The target is a putative nucleotidyltransferase from Acidithiobacillus.

Target sequence: MSTATEVVLQKMKADRLAVCRQLSEDYLQIAREKLLPSLIDLFDPDTIWVFGSVARRTATEDSDIDLLIVSGPGLDGVPWLKRQQMAMEAVTQTGMPFGCDIIVWTESEWKKEMRGCNGIQRECLRNNEVIYER

Starting binder sequence: NNLSPQEYQDFYDEAKEQLAKFQAEFAEFSKDPKKSQLKFLREFERLLDRAERLLRQMEKDPDFDVNKVKDVMRQLFRVRYKVIIN

Computed backbone of the complex, before any changes:
Amino acid sequence: MSTATEVVLQKMKADRLAVCRQLSEDYLQIAREKLLPSLIDLFDPDTIWVFGSVARRTATEDSDIDLLIVSGPGLDGVPWLKRQQMAMEAVTQTGMPFGCDIIVWTESEWKKEMRGCNGIQRECLRNNEVIYER
Amino acid sequence: NNLSPQEYQDFYDEAKEQLAKFQAEFAEFSKDPKKSQLKFLREFERLLDRAERLLRQMEKDPDFDVNKVKDVMRQLFRVRYKVIIN
Repeated sequence: MSTATEVVLQKMKADRLAVCRQLSEDYLQIAREKLLPSLIDLFDPDTIWVFGSVARRTATEDSDIDLLIVSGPGLDGVPWLKRQQMAMEAVTQTGMPFGCDIIVWTESEWKKEMRGCNGIQRECLRNNEVIYER
Repeated sequence: NNLSPQEYQDFYDEAKEQLAKFQAEFAEFSKDPKKSQLKFLREFERLLDRAERLLRQMEKDPDFDVNKVKDVMRQLFRVRYKVIIN
């Protein structure tokens, strides 16, 4: 491979990374402005994490934003499926312009999943952005 | 009420089949919106109606891997939303 070819390939890679970074920042801003208030109202959360490609700054146009919510104690008696329905209804009512993958754990579920070395929990600890903290 | 292994497996298999079917068909939904989108939404609601009771029972019995089912259900919610915004 020629030196000129190597330079073109490195430039193309850098341009792609910059696009992914900007898109990831746009996703974060939209989530903070449009979705976050509804999630706070619904779940009284301890913490909301963003993880996955948006957090890594590698999002593409086909990416979802990945959120983990640790819900407040008022949600402890609400079954998982209902919490999932509530989160996805908030996404729908907000009119989010991209897909959202939302996990809502109670504090006890968070602790249980931490003991089980859940892959999602490990991803949040490794590559994350906290967008809300009580 | 005890959940049988067959009830778990039937629900898990059906949820996975619906997910795989709609993931494979998603590009066609986007190009040529048809009653296939409506059919998916109706099938998802049917799965959802069954899910609440089954998930509660799975959580009570450690012999069932409830996290596999939760993962599939989350992915179905994601696909449902992608259908809605197209």

All structures and outcomes described here are computed predictions, not laboratory measurements.

The first mutant has phenylalanine in place of the binder's Leu48, which lies in helix 2 against the target's Leu81 and Gln85. It ranks about level with the starting design, which remains the working design. The ring meets the same residues, so the extra bulk seems to add little.

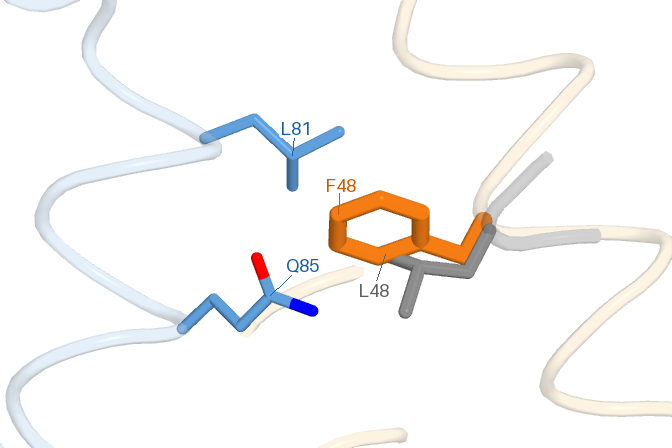
Phenylalanine in place of Leu48 near target Leu81 and Gln85, with the old side chain gray, the new one orange and target residues blue. These views use one predicted model apiece and draw its polar contacts as dashes; the text follows the consensus of the predictions, so the two can differ.

Next, binder helix 3 takes asparagine in place of Phe77 and tyrosine in place of Ile85. Phe77 rests on the target's Leu81, Gln84, Gln85 and Met88, and Ile85 on its Phe98. Predicted affinity falls sharply, and no reliable binding pose emerges. A small polar amide probably cannot replace the ring's broad packing surface, though the tyrosine may share responsibility.

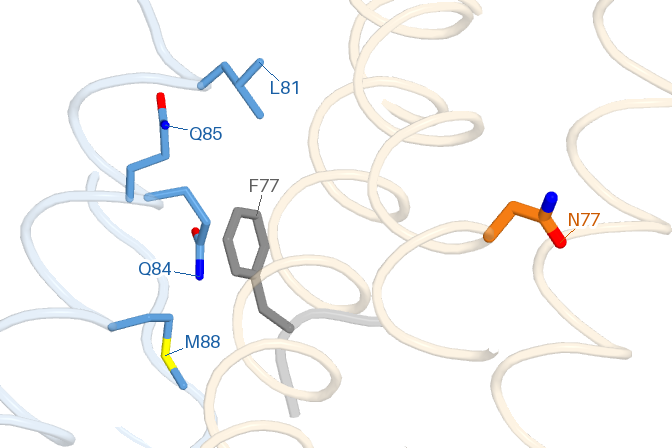
Asparagine in place of Phe77, overlaid on the earlier pose, with target Leu81, Gln84, Gln85 and Met88.

Leucine in place of the same Phe77 comes with glutamate in place of the binder's Asn67, which hydrogen-bonds to target Glu113. This mutant ranks worse. Leucine keeps the target's glutamines but loses Leu81 and Met88, while the glutamate brings like charge close to Glu113. Thinner packing, repulsion or both could be the cause.

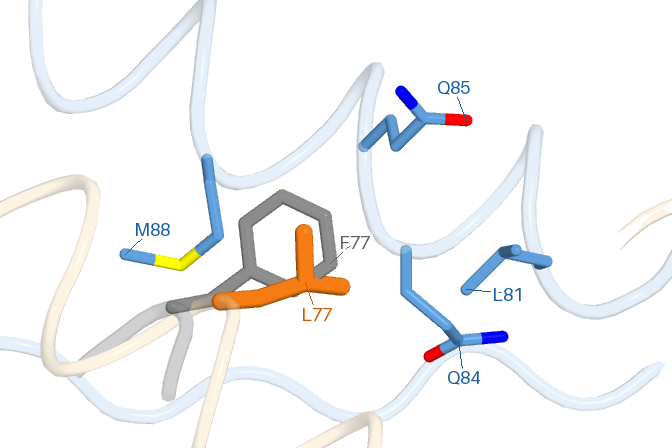
Leucine in place of Phe77, with target Leu81, Gln84, Gln85 and Met88.

Another mutant pairs aspartate in place of the binder's Glu52, which grazes target Leu81, with phenylalanine in place of Arg74. This helix 3 arginine lies against the target's Trp80, Gln84 and Ile103 and forms a salt bridge with Asp101. The pair ranks far worse, with no dependable pose. Losing the bridge is a likely reason, although the aspartate's effect cannot be separated out.

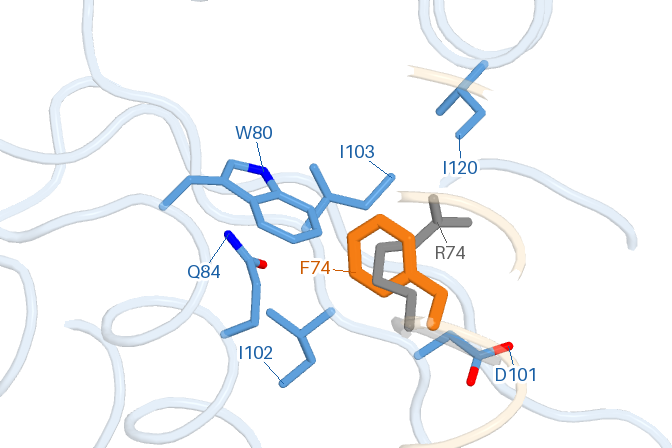
Phenylalanine in place of Arg74, with target Trp80, Gln84, Asp101 and Ile103 among the residues drawn.

The binder then takes glutamine in place of Asn1, which has no lasting target contact, and isoleucine in place of Met73, which sits on target Trp80. Predicted affinity rises, and both mutations enter the working design. Gln1 stays free and Ile73 still meets Trp80. The stiffer, branched side chain may suit the indole, but the contacts do not explain the gain or assign it to either mutation.

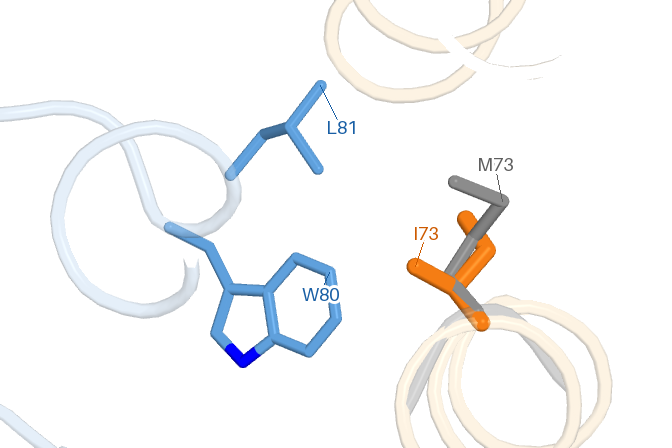
Isoleucine in place of Met73, with target Trp80 and Leu81.

Aspartate in place of Gln18 alters a position in binder helix 1 with no stable hold on the target. The ranking hardly moves, and the working design stands. The aspartate finds no partner either, which probably explains the indifference.

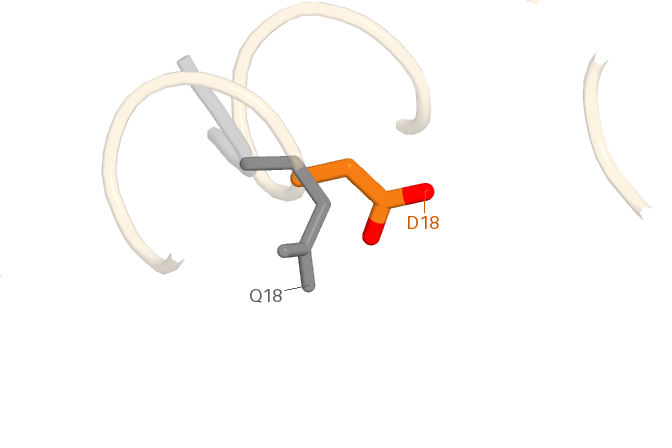
Aspartate in place of Gln18, with no target residue close enough to draw.

Lysine in place of the binder's Glu52 reverses the charge of the helix 2 residue that brushes target Leu81. The mutant ranks worse. Yet the lysine packs against Leu81, and helix 3 gains contacts with the target's Asp62, Asp64 and Phe98. These contacts leave the decline unexplained.

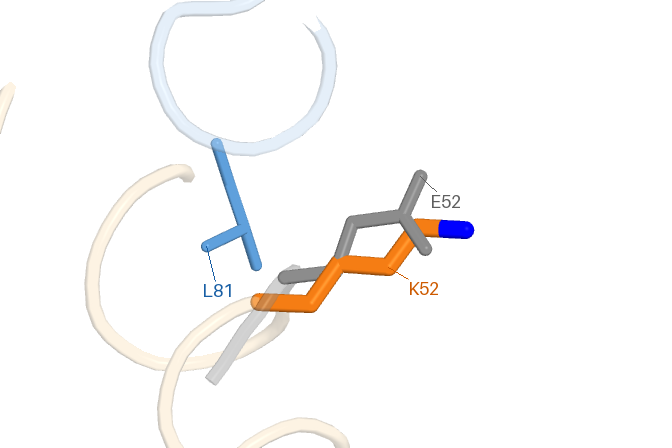
Lysine in place of Glu52, with target Leu81.

Serine in place of the binder's Asn67 shortens the side chain that hydrogen-bonds to target Glu113. Predicted affinity holds roughly steady, and the mutation is not kept. Serine makes no lasting contact, suggesting that the bond is dispensable.

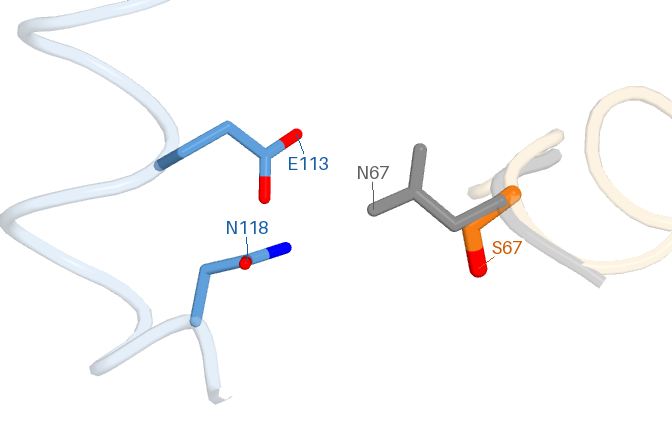
Serine in place of Asn67, with target Glu113 and Asn118.

The next mutant combines isoleucine in place of the binder's Leu55, which touches target Trp80, with arginine in place of Phe77, the ring on the target's Leu81, Gln84, Gln85 and Met88. It ranks far worse and yields no trustworthy pose. Burying a charge on that uncharged patch is probably costly, though the branched isoleucine could also disturb helix 2.

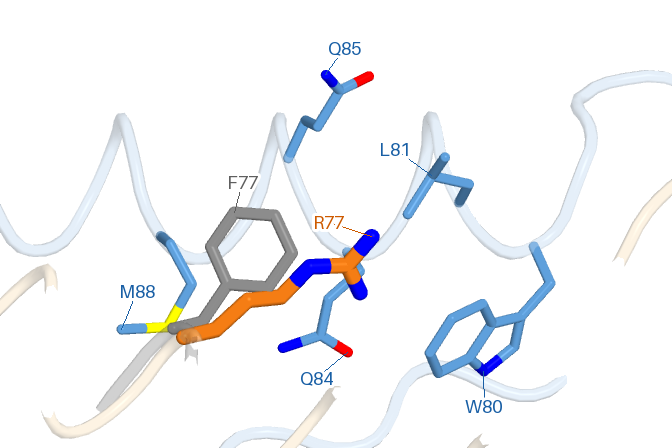
Arginine in place of Phe77, overlaid on the earlier pose, with target Trp80, Leu81, Gln84, Gln85 and Met88.

Alanine in place of Lys70 and threonine in place of Arg74 shorten two binder residues lying on target Trp80, the second also paired with Asp101. Predicted affinity falls. Ala70 still meets Trp80, but Thr74 only skims Trp80, Gln84 and Asp101, and the salt bridge is gone. The binder shifts, bringing helix 1 onto the target as helix 2 loses contacts. The arginine's reach and charge are plausibly what is missed, though both mutations may contribute.

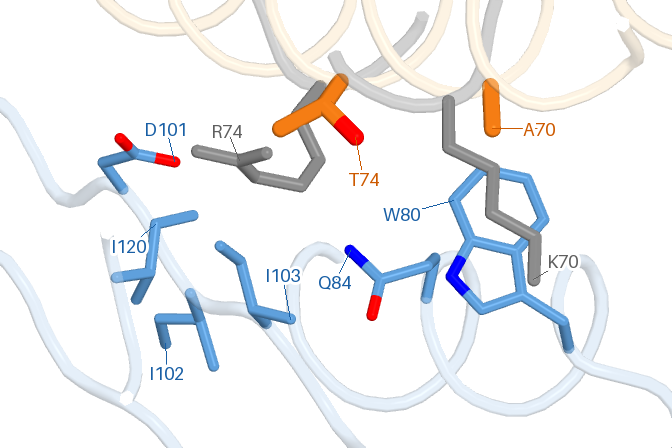
Threonine in place of Arg74 and alanine in place of Lys70, with target residues including Trp80, Gln84, Asp101 and Ile103.

Tryptophan in place of the binder's Phe77 enlarges the ring facing the target's Leu81, Gln84, Gln85 and Met88. This mutant ranks far better and becomes the working design. The indole covers both glutamines and Met88, while the binder's Phe11 and Ile73 take up Leu81, and its Leu48 and Leu55 lose their contacts. A broader aromatic face probably fits this stretch of target helix more snugly.

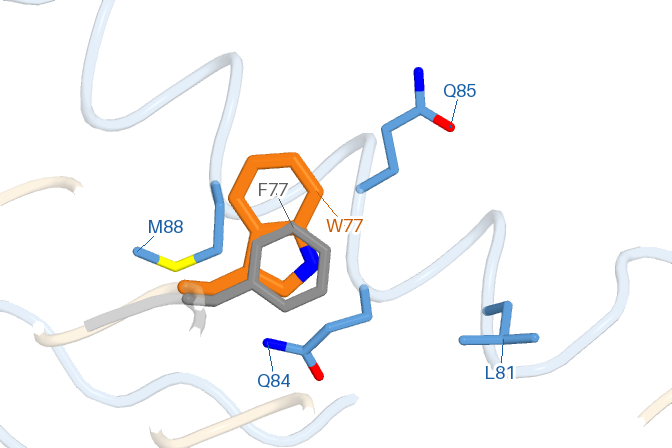
Tryptophan in place of Phe77, with target Leu81, Gln84, Gln85 and Met88.

The binder next receives glutamine in place of Lys70, which lies on target Trp80, and alanine in place of Ile73, which meets Trp80 and Leu81. The ranking is much the same, and neither is retained. Gln70 keeps Trp80, whereas Ala73 only grazes Leu81. New hydrogen bonds, from binder Gln18 to target Leu81 and Gln85 and from binder Arg80 to target Thr92, may offset the lost packing.

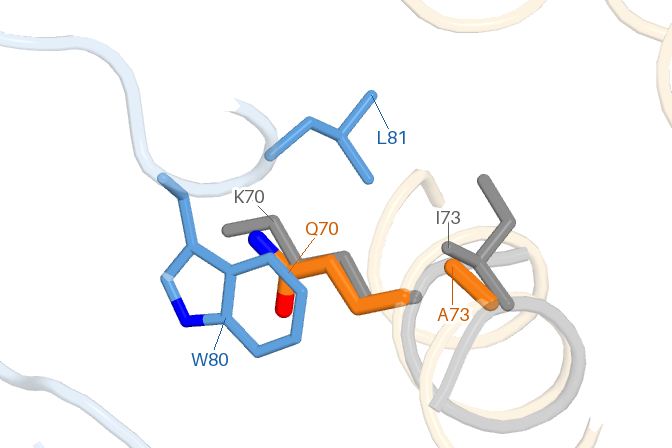
Alanine in place of Ile73 and glutamine in place of Lys70, with target Trp80 and Leu81.

Lysine in place of Asn2 and glutamate in place of Lys68 change the binder's periphery, where Asn2 brushes target Lys112 and Lys68 has no regular partner. Predicted affinity is essentially unchanged, so the working design stays. Neither new residue engages the target, which likely accounts for the small effect.

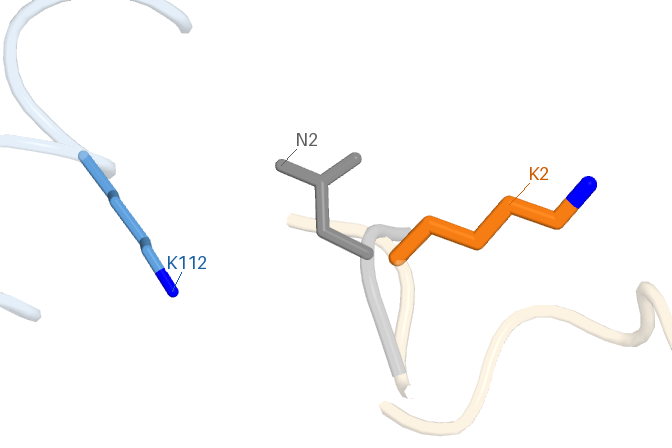
Lysine in place of Asn2, with target Lys112.

Leucine in place of the binder's Glu14 puts a hydrophobic side chain where helix 1 meets target Leu81. It ranks on a par with the working design and is set aside. Leucine also reaches target Pro79, but binder Lys21 now sits near the like charge of target Lys82, perhaps cancelling any benefit.

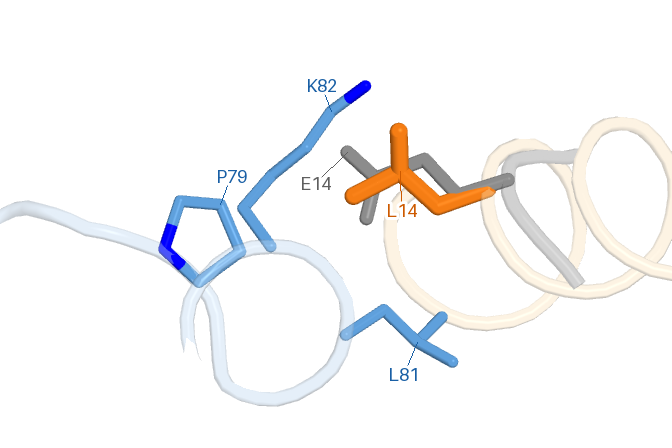
Leucine in place of Glu14, with target Pro79, Leu81 and Lys82.

Binder helix 3 then takes leucine in place of Trp77, which covers the target's Gln84, Gln85 and Met88, and lysine in place of Arg78, which packs and forms a salt bridge with target Asp64. Predicted affinity drops steeply. Lysine keeps the bridge without the packing, leucine again misses Met88, and the pose moves. Losing the large ring is the likelier cause, given the earlier mutants at 77, but the lysine may contribute.

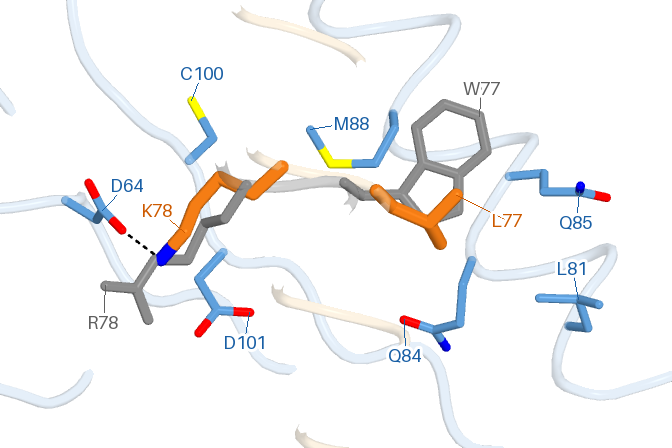
Lysine in place of Arg78 and leucine in place of Trp77, with target residues including Asp64, Gln84, Gln85 and Met88.

Glutamine in place of the binder's Tyr81 removes a ring that rests on the target's Val91, Thr92 and Met96 and hydrogen-bonds to the Met96 backbone. The mutant ranks about the same and is not adopted. Glutamine preserves the backbone bond and the Val91 contact and adds a hydrogen bond to Thr92, apparently making up for the ring.

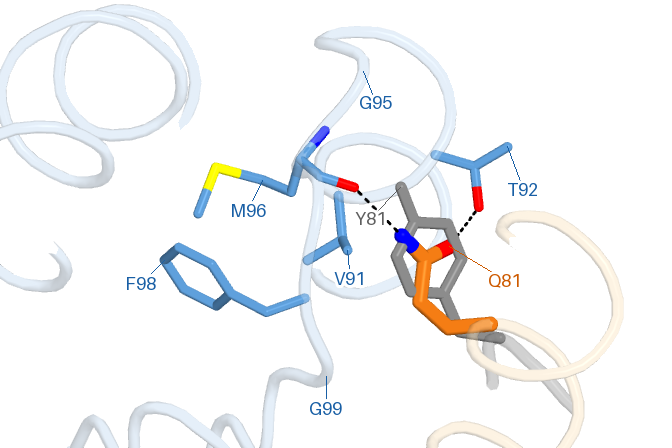
Glutamine in place of Tyr81, with target residues including Val91, Thr92 and Met96.

The best design overall carries glutamine in place of Asn1, isoleucine in place of Met73 and tryptophan in place of Phe77. It ranks far better than the start, and its interface is predicted with confidence.

Final binder sequence: QNLSPQEYQDFYDEAKEQLAKFQAEFAEFSKDPKKSQLKFLREFERLLDRAERLLRQMEKDPDFDVNKVKDVIRQLWRVRYKVIIN

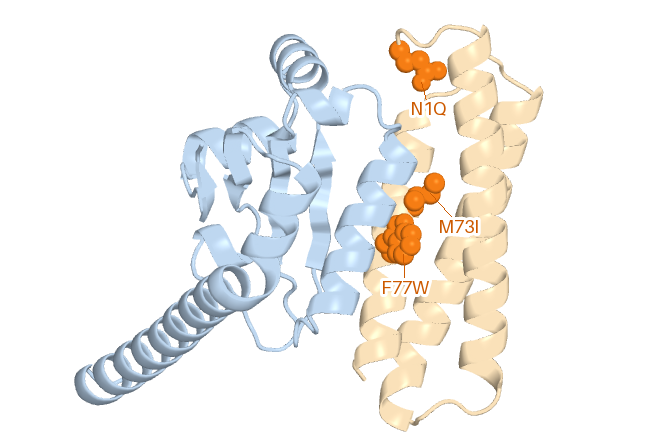
The final complex, with the target pale blue, the binder pale orange and side chains that differ from the start as orange spheres.

The predictions favor an interface carried by binder helix 3. The clearest preference is for a large aromatic at 77, best of all tryptophan, over the target's Gln84, Gln85 and Met88. Arginine appears to suit 74, where it can lie along target Trp80 and Ile103 and pair with Asp101. Binder Arg78 and Lys82 supply positive charge to target Asp64, and binder Ile85 packs on target Phe98, though none is tested alone.

Other positions look more forgiving. Binder position 81 accepts tyrosine or glutamine, both of which hydrogen-bond to the target's Met96 backbone. Lys70 and Ile73 cover target Trp80 but tolerate being shortened together, and the mutations in helix 1 make little difference. The predictions argue against lysine at 52 and, with less certainty because other mutations accompany them, against smaller or charged residues at 77 and the loss of arginine at 74.